Engineer: The target is a surface-adhesin E family protein from Caulobacteraceae: MVRLKARAWGSVGLIGGVLLAGSAAAENYRLVSGSSSALMITDVDGIRRTGDIAGFNTVMFSRRIEHFNGRASWATRTANEINCRTNQRREVRSSYLSEGGGVISSDAGSGAWQTISQGSTGWAIRDLACDRTLTPNNIEFGSSFNQAEQMARRVLGH

The starting nanobody, numbered sequentially along its chain, is: QVQLQESGGGLVQAGGSLRLSCAASGRTDSLFGMGWFRQAPGKEREFVATILLGLGTTYYTDSVKGRFTISRDNAKNTVYLQMNSLKPDDTAVYYCAAEKEFIPGNWGEDAFDYWGQGTQVTVSS

Modelled complex:
């Protein structure tokens, strides 16, 4: 199926300092787990599959605030891969984010493949990434990082 | 650590309405969601509805959609189940349940950490 949003509005961005009136391709954040201390979301429209490997980012907002180089961070974005044939997941890179989603620092993930247990957060993510199965149970969590961050603040008390 | 107390059950004629309440006490700041299960005579306990306390998002089993509404009053640590257009098949013991962690699609009994004692709802024809 052709992704007409990207053709019509998806590559619209700031060109030559002019903000274009068209819509950029909206992100589609969905909740993949939550507790009173942390929320994990993913942009389901950003999931990419090459052969058996699905690549995608998760964002975790946490109640605890960390500081890096004097900058506060309450969110981590992790680049993940899932092997959809073997049902294993690995973290490729993690980034600590400032308010508004700017990257403060990044570290390579362990890169180690770990088996995904059924019934876990990892299995819910596997269903999204590998089967592209989206249900109403995958709560809509905003069409931008700012919207997602505002929702997370309401839950986690920031 | 968390105690749940249901109220509002009773006998009602078919087509009638009842409102159940579930008050949580104790370490309620650890809760992410609260909801309702029910168990009819001779049947397994089944999921009815849940609400995520910070987000306000609600979920319902298919047989109650459009008839039941779950809501919350976070200041009172209480959730409500408004049950309208009641049918004899809604007759059951209704249990309040609460969870510390939400994973989409996992609404089995084992996903819920705390349970109330149950309140009887009887719908007469």
């Amino acid at each position: 199926m052709v992704r007409l949003k990207a053709r019509a509005w998806g590559s619209v961005g700031l060109i030559g300092g002019v903000l274009l009136a068209g819509s950029a391709a909206a992100e589609n954040y969905r909740l993949v787990s939550g507790s009173s201390s942390a929320l994990m979301i993913t942009d389901v429209d950003g999931i990419r599959r090459t052969g058996d490997i699905a690549g995608f980012n998760t964002v975790m907002f946490s109640r605890r605030i960390e500081h890096f180089n004097g900058r506060a961070s309450w969110a981590t974005r992790t680049a993940n891969e899932i092997n959809c044939r073997t049902n294993q997941r690995r973290e490729v890179r993690s980034s600590y984010l400032s308010e508004g989603g700017g990257v403060i620092s990044s570290d390579a993930g362990s890169g180690a493949w770990q088996t995904i247990s059924q019934g876990s957060t990892g299995w819910a993510i596997r269903d999204l990434a590998c089967d592209r199965t989206l249900t109403p149970n995958n709560i809509e969590f905003g069409s931008s990082f700012n919207q997602a961050e505002q929702m997370a603040r309401r839950v986690l008390g920031h | 650590q968390v105690q749940l107390q249901e109220s509002g059950g009773g006998l009602v004629q078919a087509g009638g309405s009842l409102r159940l309440s579930c008050a949580a006490s104790g370490r309620t700041d650890s809760l992410f969601g609260m909801g309702w299960f029910r168990q009819a005579p001779g049947k397994e306990r089944e999921f009815v509805a849940t609400i995520l306390l910070g987000l306000g998002t609600t979920y319902y089993t298919d047989s109650v959609k459009g008839r039941f509404t779950i809501s919350r009053d976070n200041a009172k640590n209480t959730v409500y189940l408004q049950m309208n257009s009641l049918k004899p098949d809604d007759t059951a013991v209704y249990y309040c349940a609460a969870e510390k962690e939400f994973i989409p699609g996992n609404w089995g009994e084992d996903a819920f950490d705390y349970w109330g004692q149950g309140t009887q709802v009887t719908v007469s024809s």

Analyst: All structures and all gains, losses and neutral outcomes here are computed estimates, not measurements.

Engineer: The first round is F32Q, in the binder's CDR1, where phenylalanine packs against target G34, S35 and L39. How does it fare?

Analyst: It is a large predicted loss, with no reliable binding pose. A flexible, polar glutamine probably cannot replace a flat, nonpolar ring against this patch.

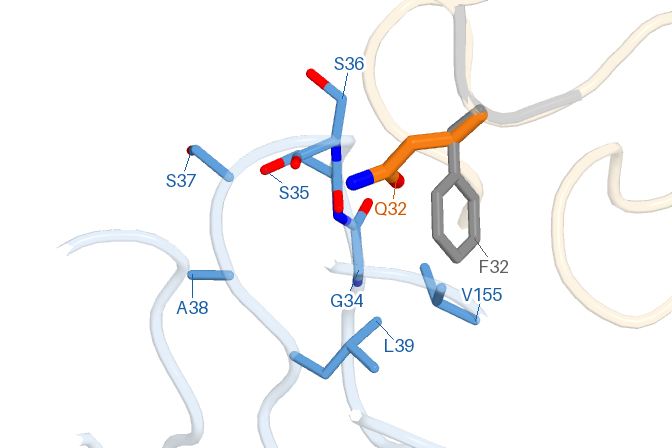
F32Q overlaid on the earlier pose near target G34, S35 and L39, with the old side chain gray, the new one orange and target residues blue. Throughout, dashed lines are the polar contacts of just the one model drawn; the text follows the consensus of the predictions, so the two can differ.

Engineer: What about N106S in CDR3? The asparagine only grazes target G119.

Analyst: The ranking is essentially unchanged, so the starting design remains the current lead. Serine makes no lasting contact, though binder D29 gains a backbone hydrogen bond to target S36. The asparagine seems to contribute little here.

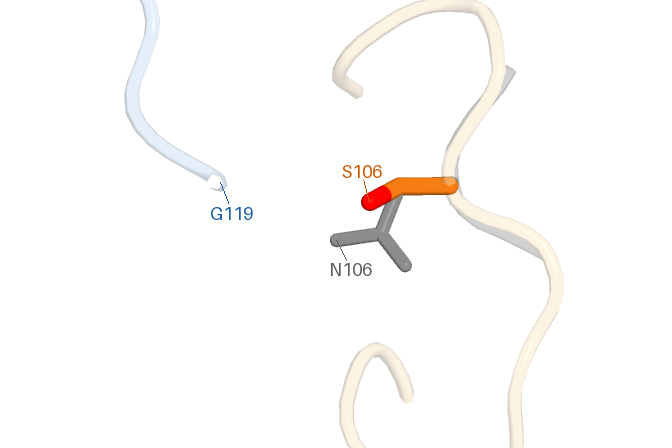
N106S beside target G119.

Engineer: And F32Y, adding a hydroxyl to the ring that rests on target G34, S35 and L39?

Analyst: It ranks far lower, and the pose becomes uncertain. Aromatic character alone appears insufficient; the hydroxyl may crowd the site or be costly to bury.

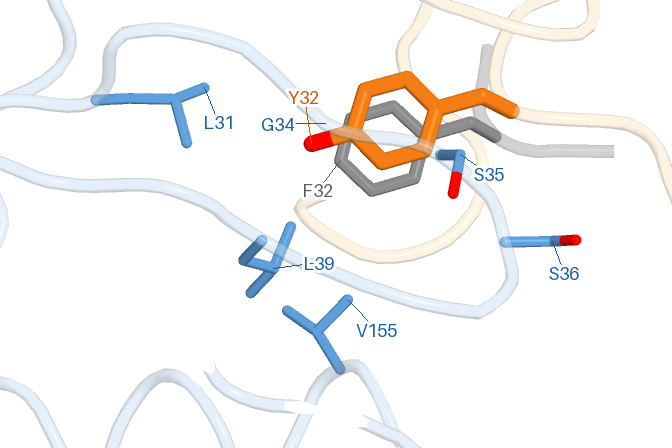
F32Y with target G34, S35, L39 and V155.

Engineer: Binder L31, in CDR1, just brushes target S36. What does L31W do?

Analyst: It is predicted to bind worse, without a dependable pose. So faint an original contact does not explain the loss, although the bulk might disturb the loop.

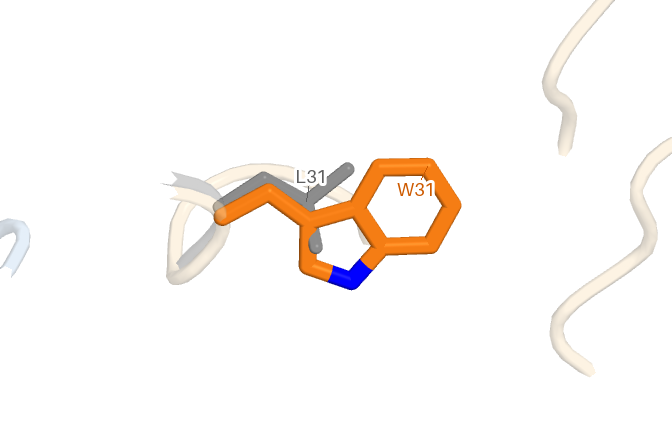
L31W, with no target residue near enough to draw.

Engineer: The next round combines F32L, Y59W, P104L and G105L. Binder F32 covers target G34, S35 and L39. Y59, in CDR2, packs on target N137 and I139 and hydrogen-bonds to the N137 backbone. In CDR3, P104 meets target V32, N137 and N138, while G105 skims N137.

Analyst: The combination ranks much lower and cannot be placed with confidence. Several contacts are disturbed at once, so no single substitution can take the blame.

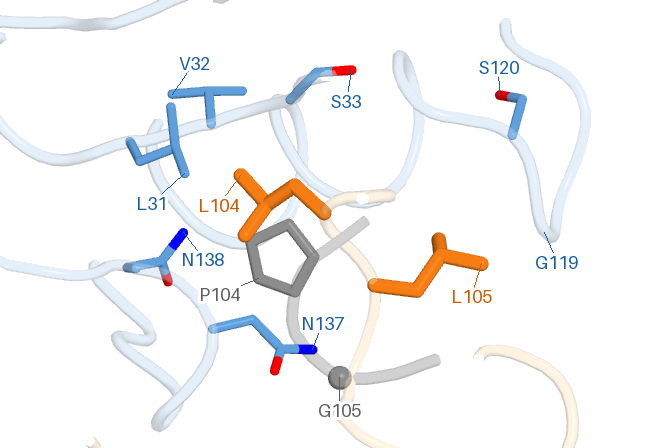
P104L and G105L near target V32, N137 and N138.

Engineer: How about L55D? This CDR2 leucine lies against target F141 and V155.

Analyst: A large predicted loss follows, with no trustworthy pose. Aspartate would probably have to shed water beside nonpolar side chains that offer its charge nothing in return.

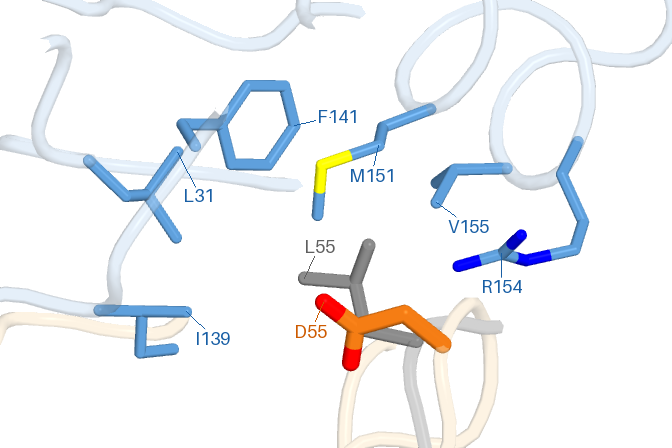
L55D overlaid on the earlier pose, near target F141 and V155.

Engineer: What happens with W107F in CDR3, where tryptophan packs on target N137?

Analyst: It ranks higher and becomes the current lead. Phenylalanine still meets target N137, and binder D29 gains a backbone hydrogen bond to target S36. That bond also appears with the neutral N106S, so the contacts hardly explain the gain. The smaller ring may simply fit more easily.

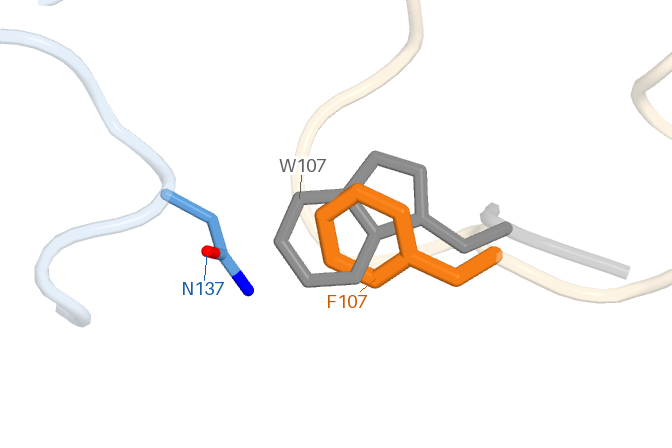
W107F beside target N137.

Engineer: Now take S30L, F32H, L55A and P104F together. Binder S30 grazes target S36, F32 covers target G34, S35 and L39, L55 meets target F141 and V155, and P104 touches target V32, N137 and N138.

Analyst: This is predicted to bind far worse, with an unresolved pose. Weaker nonpolar packing at binder positions 32 and 55 is a plausible cause, but no substitution is isolated.

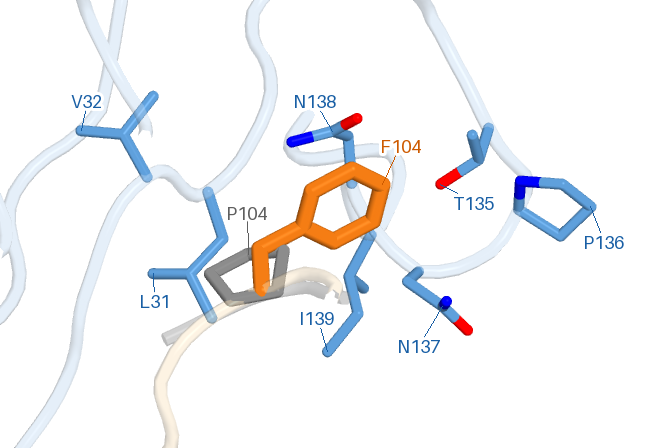
P104F overlaid on the earlier pose, near target V32, N137 and N138.

Engineer: What of F32N, F102Y, P104I and G105Q? Binder F102, in CDR3, packs on target L31 and shares a backbone hydrogen bond with target G34. The others touch the same spots: F32 around target S35, and P104 and G105 around target N137.

Analyst: The ranking drops sharply, and no convincing pose emerges. Asparagine at binder position 32 resembles the earlier glutamine and could account for that, leaving the other substitutions unjudged.

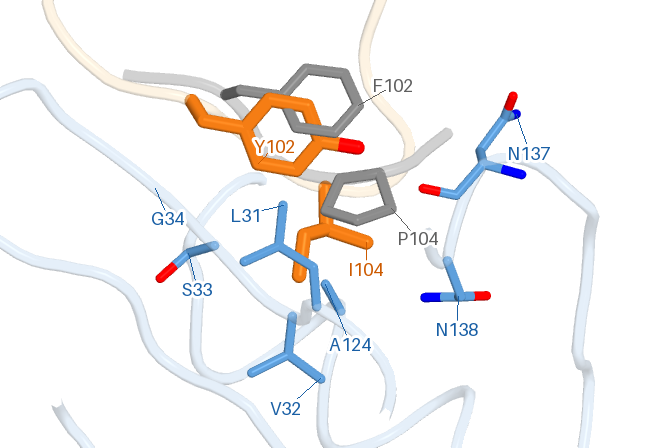
P104I and F102Y overlaid on the earlier pose, near target L31, V32, G34 and N137.

Engineer: K100E reverses a CDR3 charge that lightly touches target G34, S35 and S36. Does that matter?

Analyst: The prediction is neutral, so it is not kept. Glutamate grazes the same uncharged residues, which probably favor neither charge.

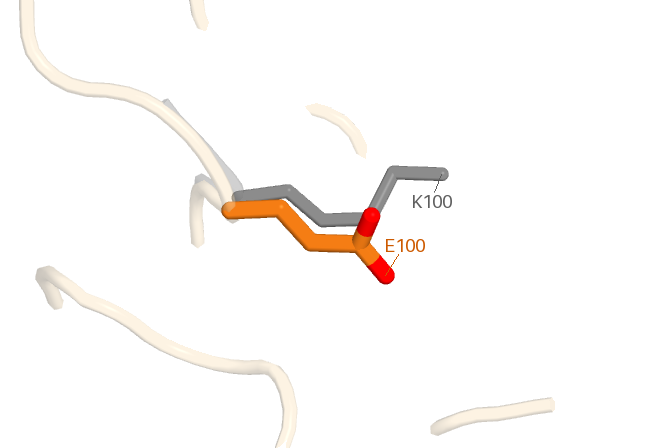
K100E, with no target residue close enough to show.

Engineer: Consider F32W, L55G, Y59L and G105F. The old residues contact, respectively, the target's G34, S35 and L39 patch, its F141 and V155, its N137 and I139, and, faintly, its N137.

Analyst: That brings a large predicted loss and no credible pose. Glycine removes the side chain at binder position 55, and leucine cannot reproduce Y59's hydroxyl. Either could matter, as could the added bulk elsewhere.

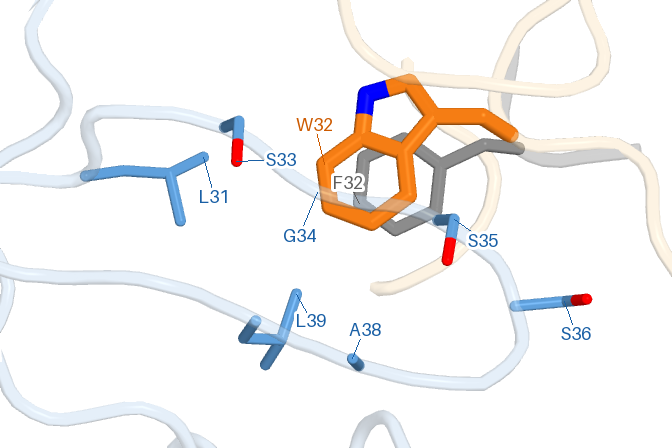
F32W overlaid on the earlier pose, near target G34, S35 and L39.

Engineer: And F32T, E101Y, I103V and P104W? In the binder's CDR3, E101 hydrogen-bonds to target T121, I103 packs on target S120, and P104 meets target V32, N137 and N138. F32 still covers target G34, S35 and L39.

Analyst: They rank far lower, again without a reliable pose. Like the other combinations so far, this one replaces binder F32, which may mask whatever the accompanying substitutions do.

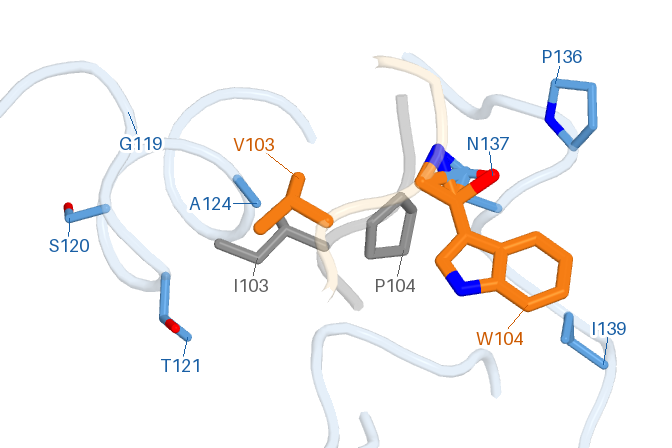
P104W and I103V near target S120, T121, A124 and N137.

Engineer: What does P104Y do alone, replacing the proline against target V32, N137 and N138?

Analyst: It delivers a large predicted gain and joins W107F in the current lead. Tyrosine forms a backbone-to-backbone hydrogen bond with target V32, packs on target V32 and L128, and hydrogen-bonds to the target's L134 backbone. Proline lacks a backbone NH, so replacing it probably allows pairing with the target strand, while the ring reaches the helix. That apparently outweighs losing binder D29's bond to target S36 and the packing of binder Y59 and F107 on target N137. Earlier replacements also freed this NH, but all came with F32 substitutions.

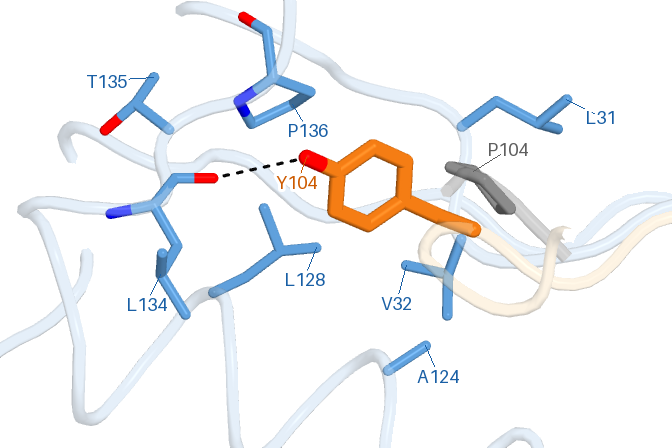
P104Y with target V32, L128 and L134.

Engineer: Binder E101 now only brushes target G34. How does E101L compare?

Analyst: It ranks about level and is set aside. Leucine skims target G34 and S35, and binder Y59 regains its packing on target N137. The charge seems dispensable.

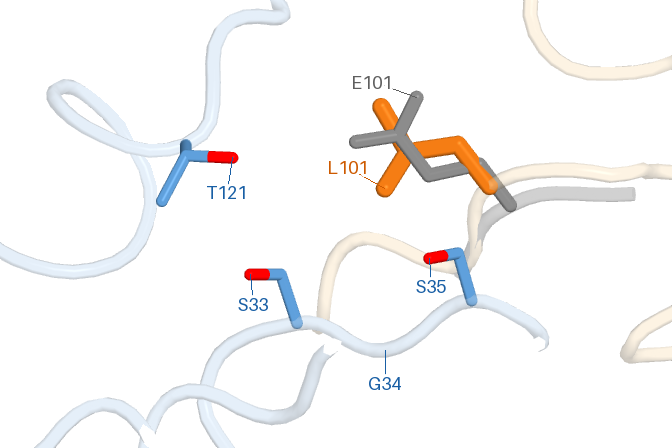
E101L near target S33, G34, S35 and T121.

Engineer: Suppose E101L comes with E99Q, F102W and A111M, all in CDR3. Binder E99 and A111 have no steady contacts, E101 grazes target G34, and F102 packs on target L31 and bonds to the G34 backbone.

Analyst: The set is predicted to bind better, and all four enter the current lead. Binder W102 keeps the backbone bond and spreads across target L31, V32, S33 and I139. Binder Q99 has no lasting contact, while L101 and M111 touch only lightly. Binder Y59, I103 and Y104 gain packing on target N137, T121 and N138, respectively, and L55 loses target F141. The broader ring is a plausible contributor, especially as E101L alone is neutral, but its effect is not isolated.

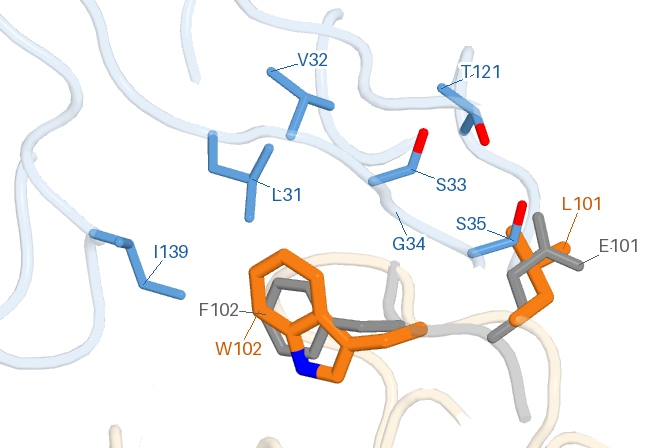
F102W and E101L with target L31, V32, S33, G34 and I139.

Engineer: What about G54A, at a CDR2 glycine with no stable target contact?

Analyst: There is no appreciable change in rank, and glycine stays. The new methyl just reaches target V155, probably too lightly to matter.

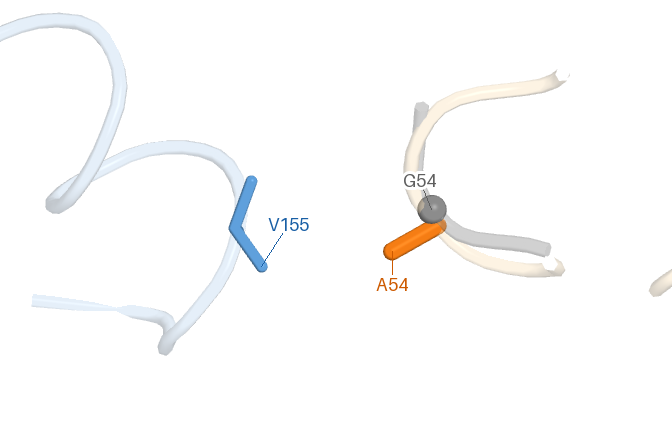
G54A beside target V155.

Engineer: How does F32Y fare in this background, where phenylalanine packs on target V155 as well as G34, S35 and L39?

Analyst: It ranks lower, though less drastically than before. Tyrosine retains target G34, S35 and L39 but loses V155. Binder L55, Y59 and W102 gain packing on target F141, P136 and N137, respectively, without compensating. The hydroxyl again seems ill suited here; the remodelled CDR3 may be what preserves a pose.

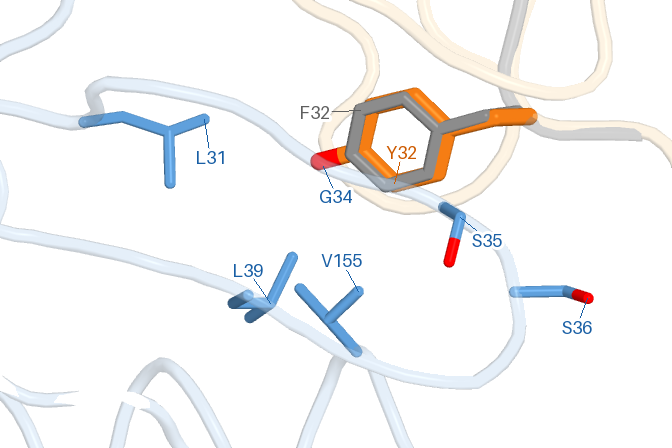
F32Y near target G34, S35, L39 and V155.

Engineer: Which design is best overall?

Analyst: The one carrying E99Q, E101L, F102W, P104Y, W107F and A111M, which ranks far above the start and has a confidently predicted interface: QVQLQESGGGLVQAGGSLRLSCAASGRTDSLFGMGWFRQAPGKEREFVATILLGLGTTYYTDSVKGRFTISRDNAKNTVYLQMNSLKPDDTAVYYCAAQKLWIYGNFGEDMFDYWGQGTQVTVSS

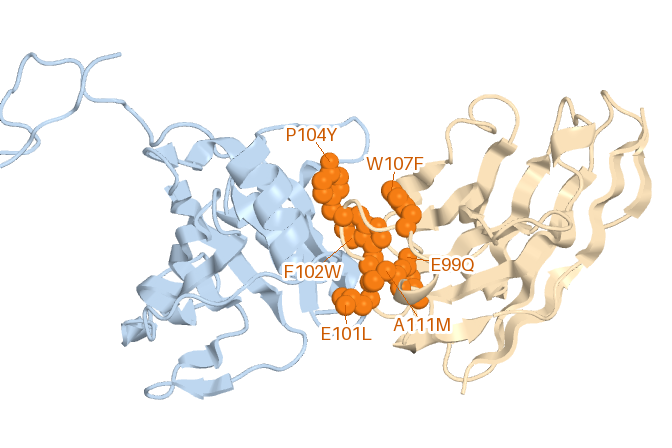
The whole final complex, with the target pale blue, the binder pale orange and the side chains that differ from the start as orange spheres.

Engineer: What does this target want from a binder?

Analyst: The predictions favor a CDR3 that pairs with the target strand's backbone, through binder 102 to target G34 and binder 104 to target V32. Both positions suit aromatic side chains. W102 covers the strand, while Y104 reaches target A124 and L128 and, in this design, hydrogen-bonds to target T135 and N138.

Around that core, they favor phenylalanine at binder 32, against target G34, S35, L39 and V155, and a nonpolar leucine at binder 55, against target V155. Phenylalanine is preferred over tryptophan at binder 107. Supporting contacts come from binder T57 on target I139, Y59 on N137, I103 on S120 and T121, and N106 on G119.

They argue against glutamine or tyrosine at binder 32, aspartate at 55, tryptophan at 31 and proline at 104. The single substitutions at binder 54, 100, 101 and 106 make little predicted difference.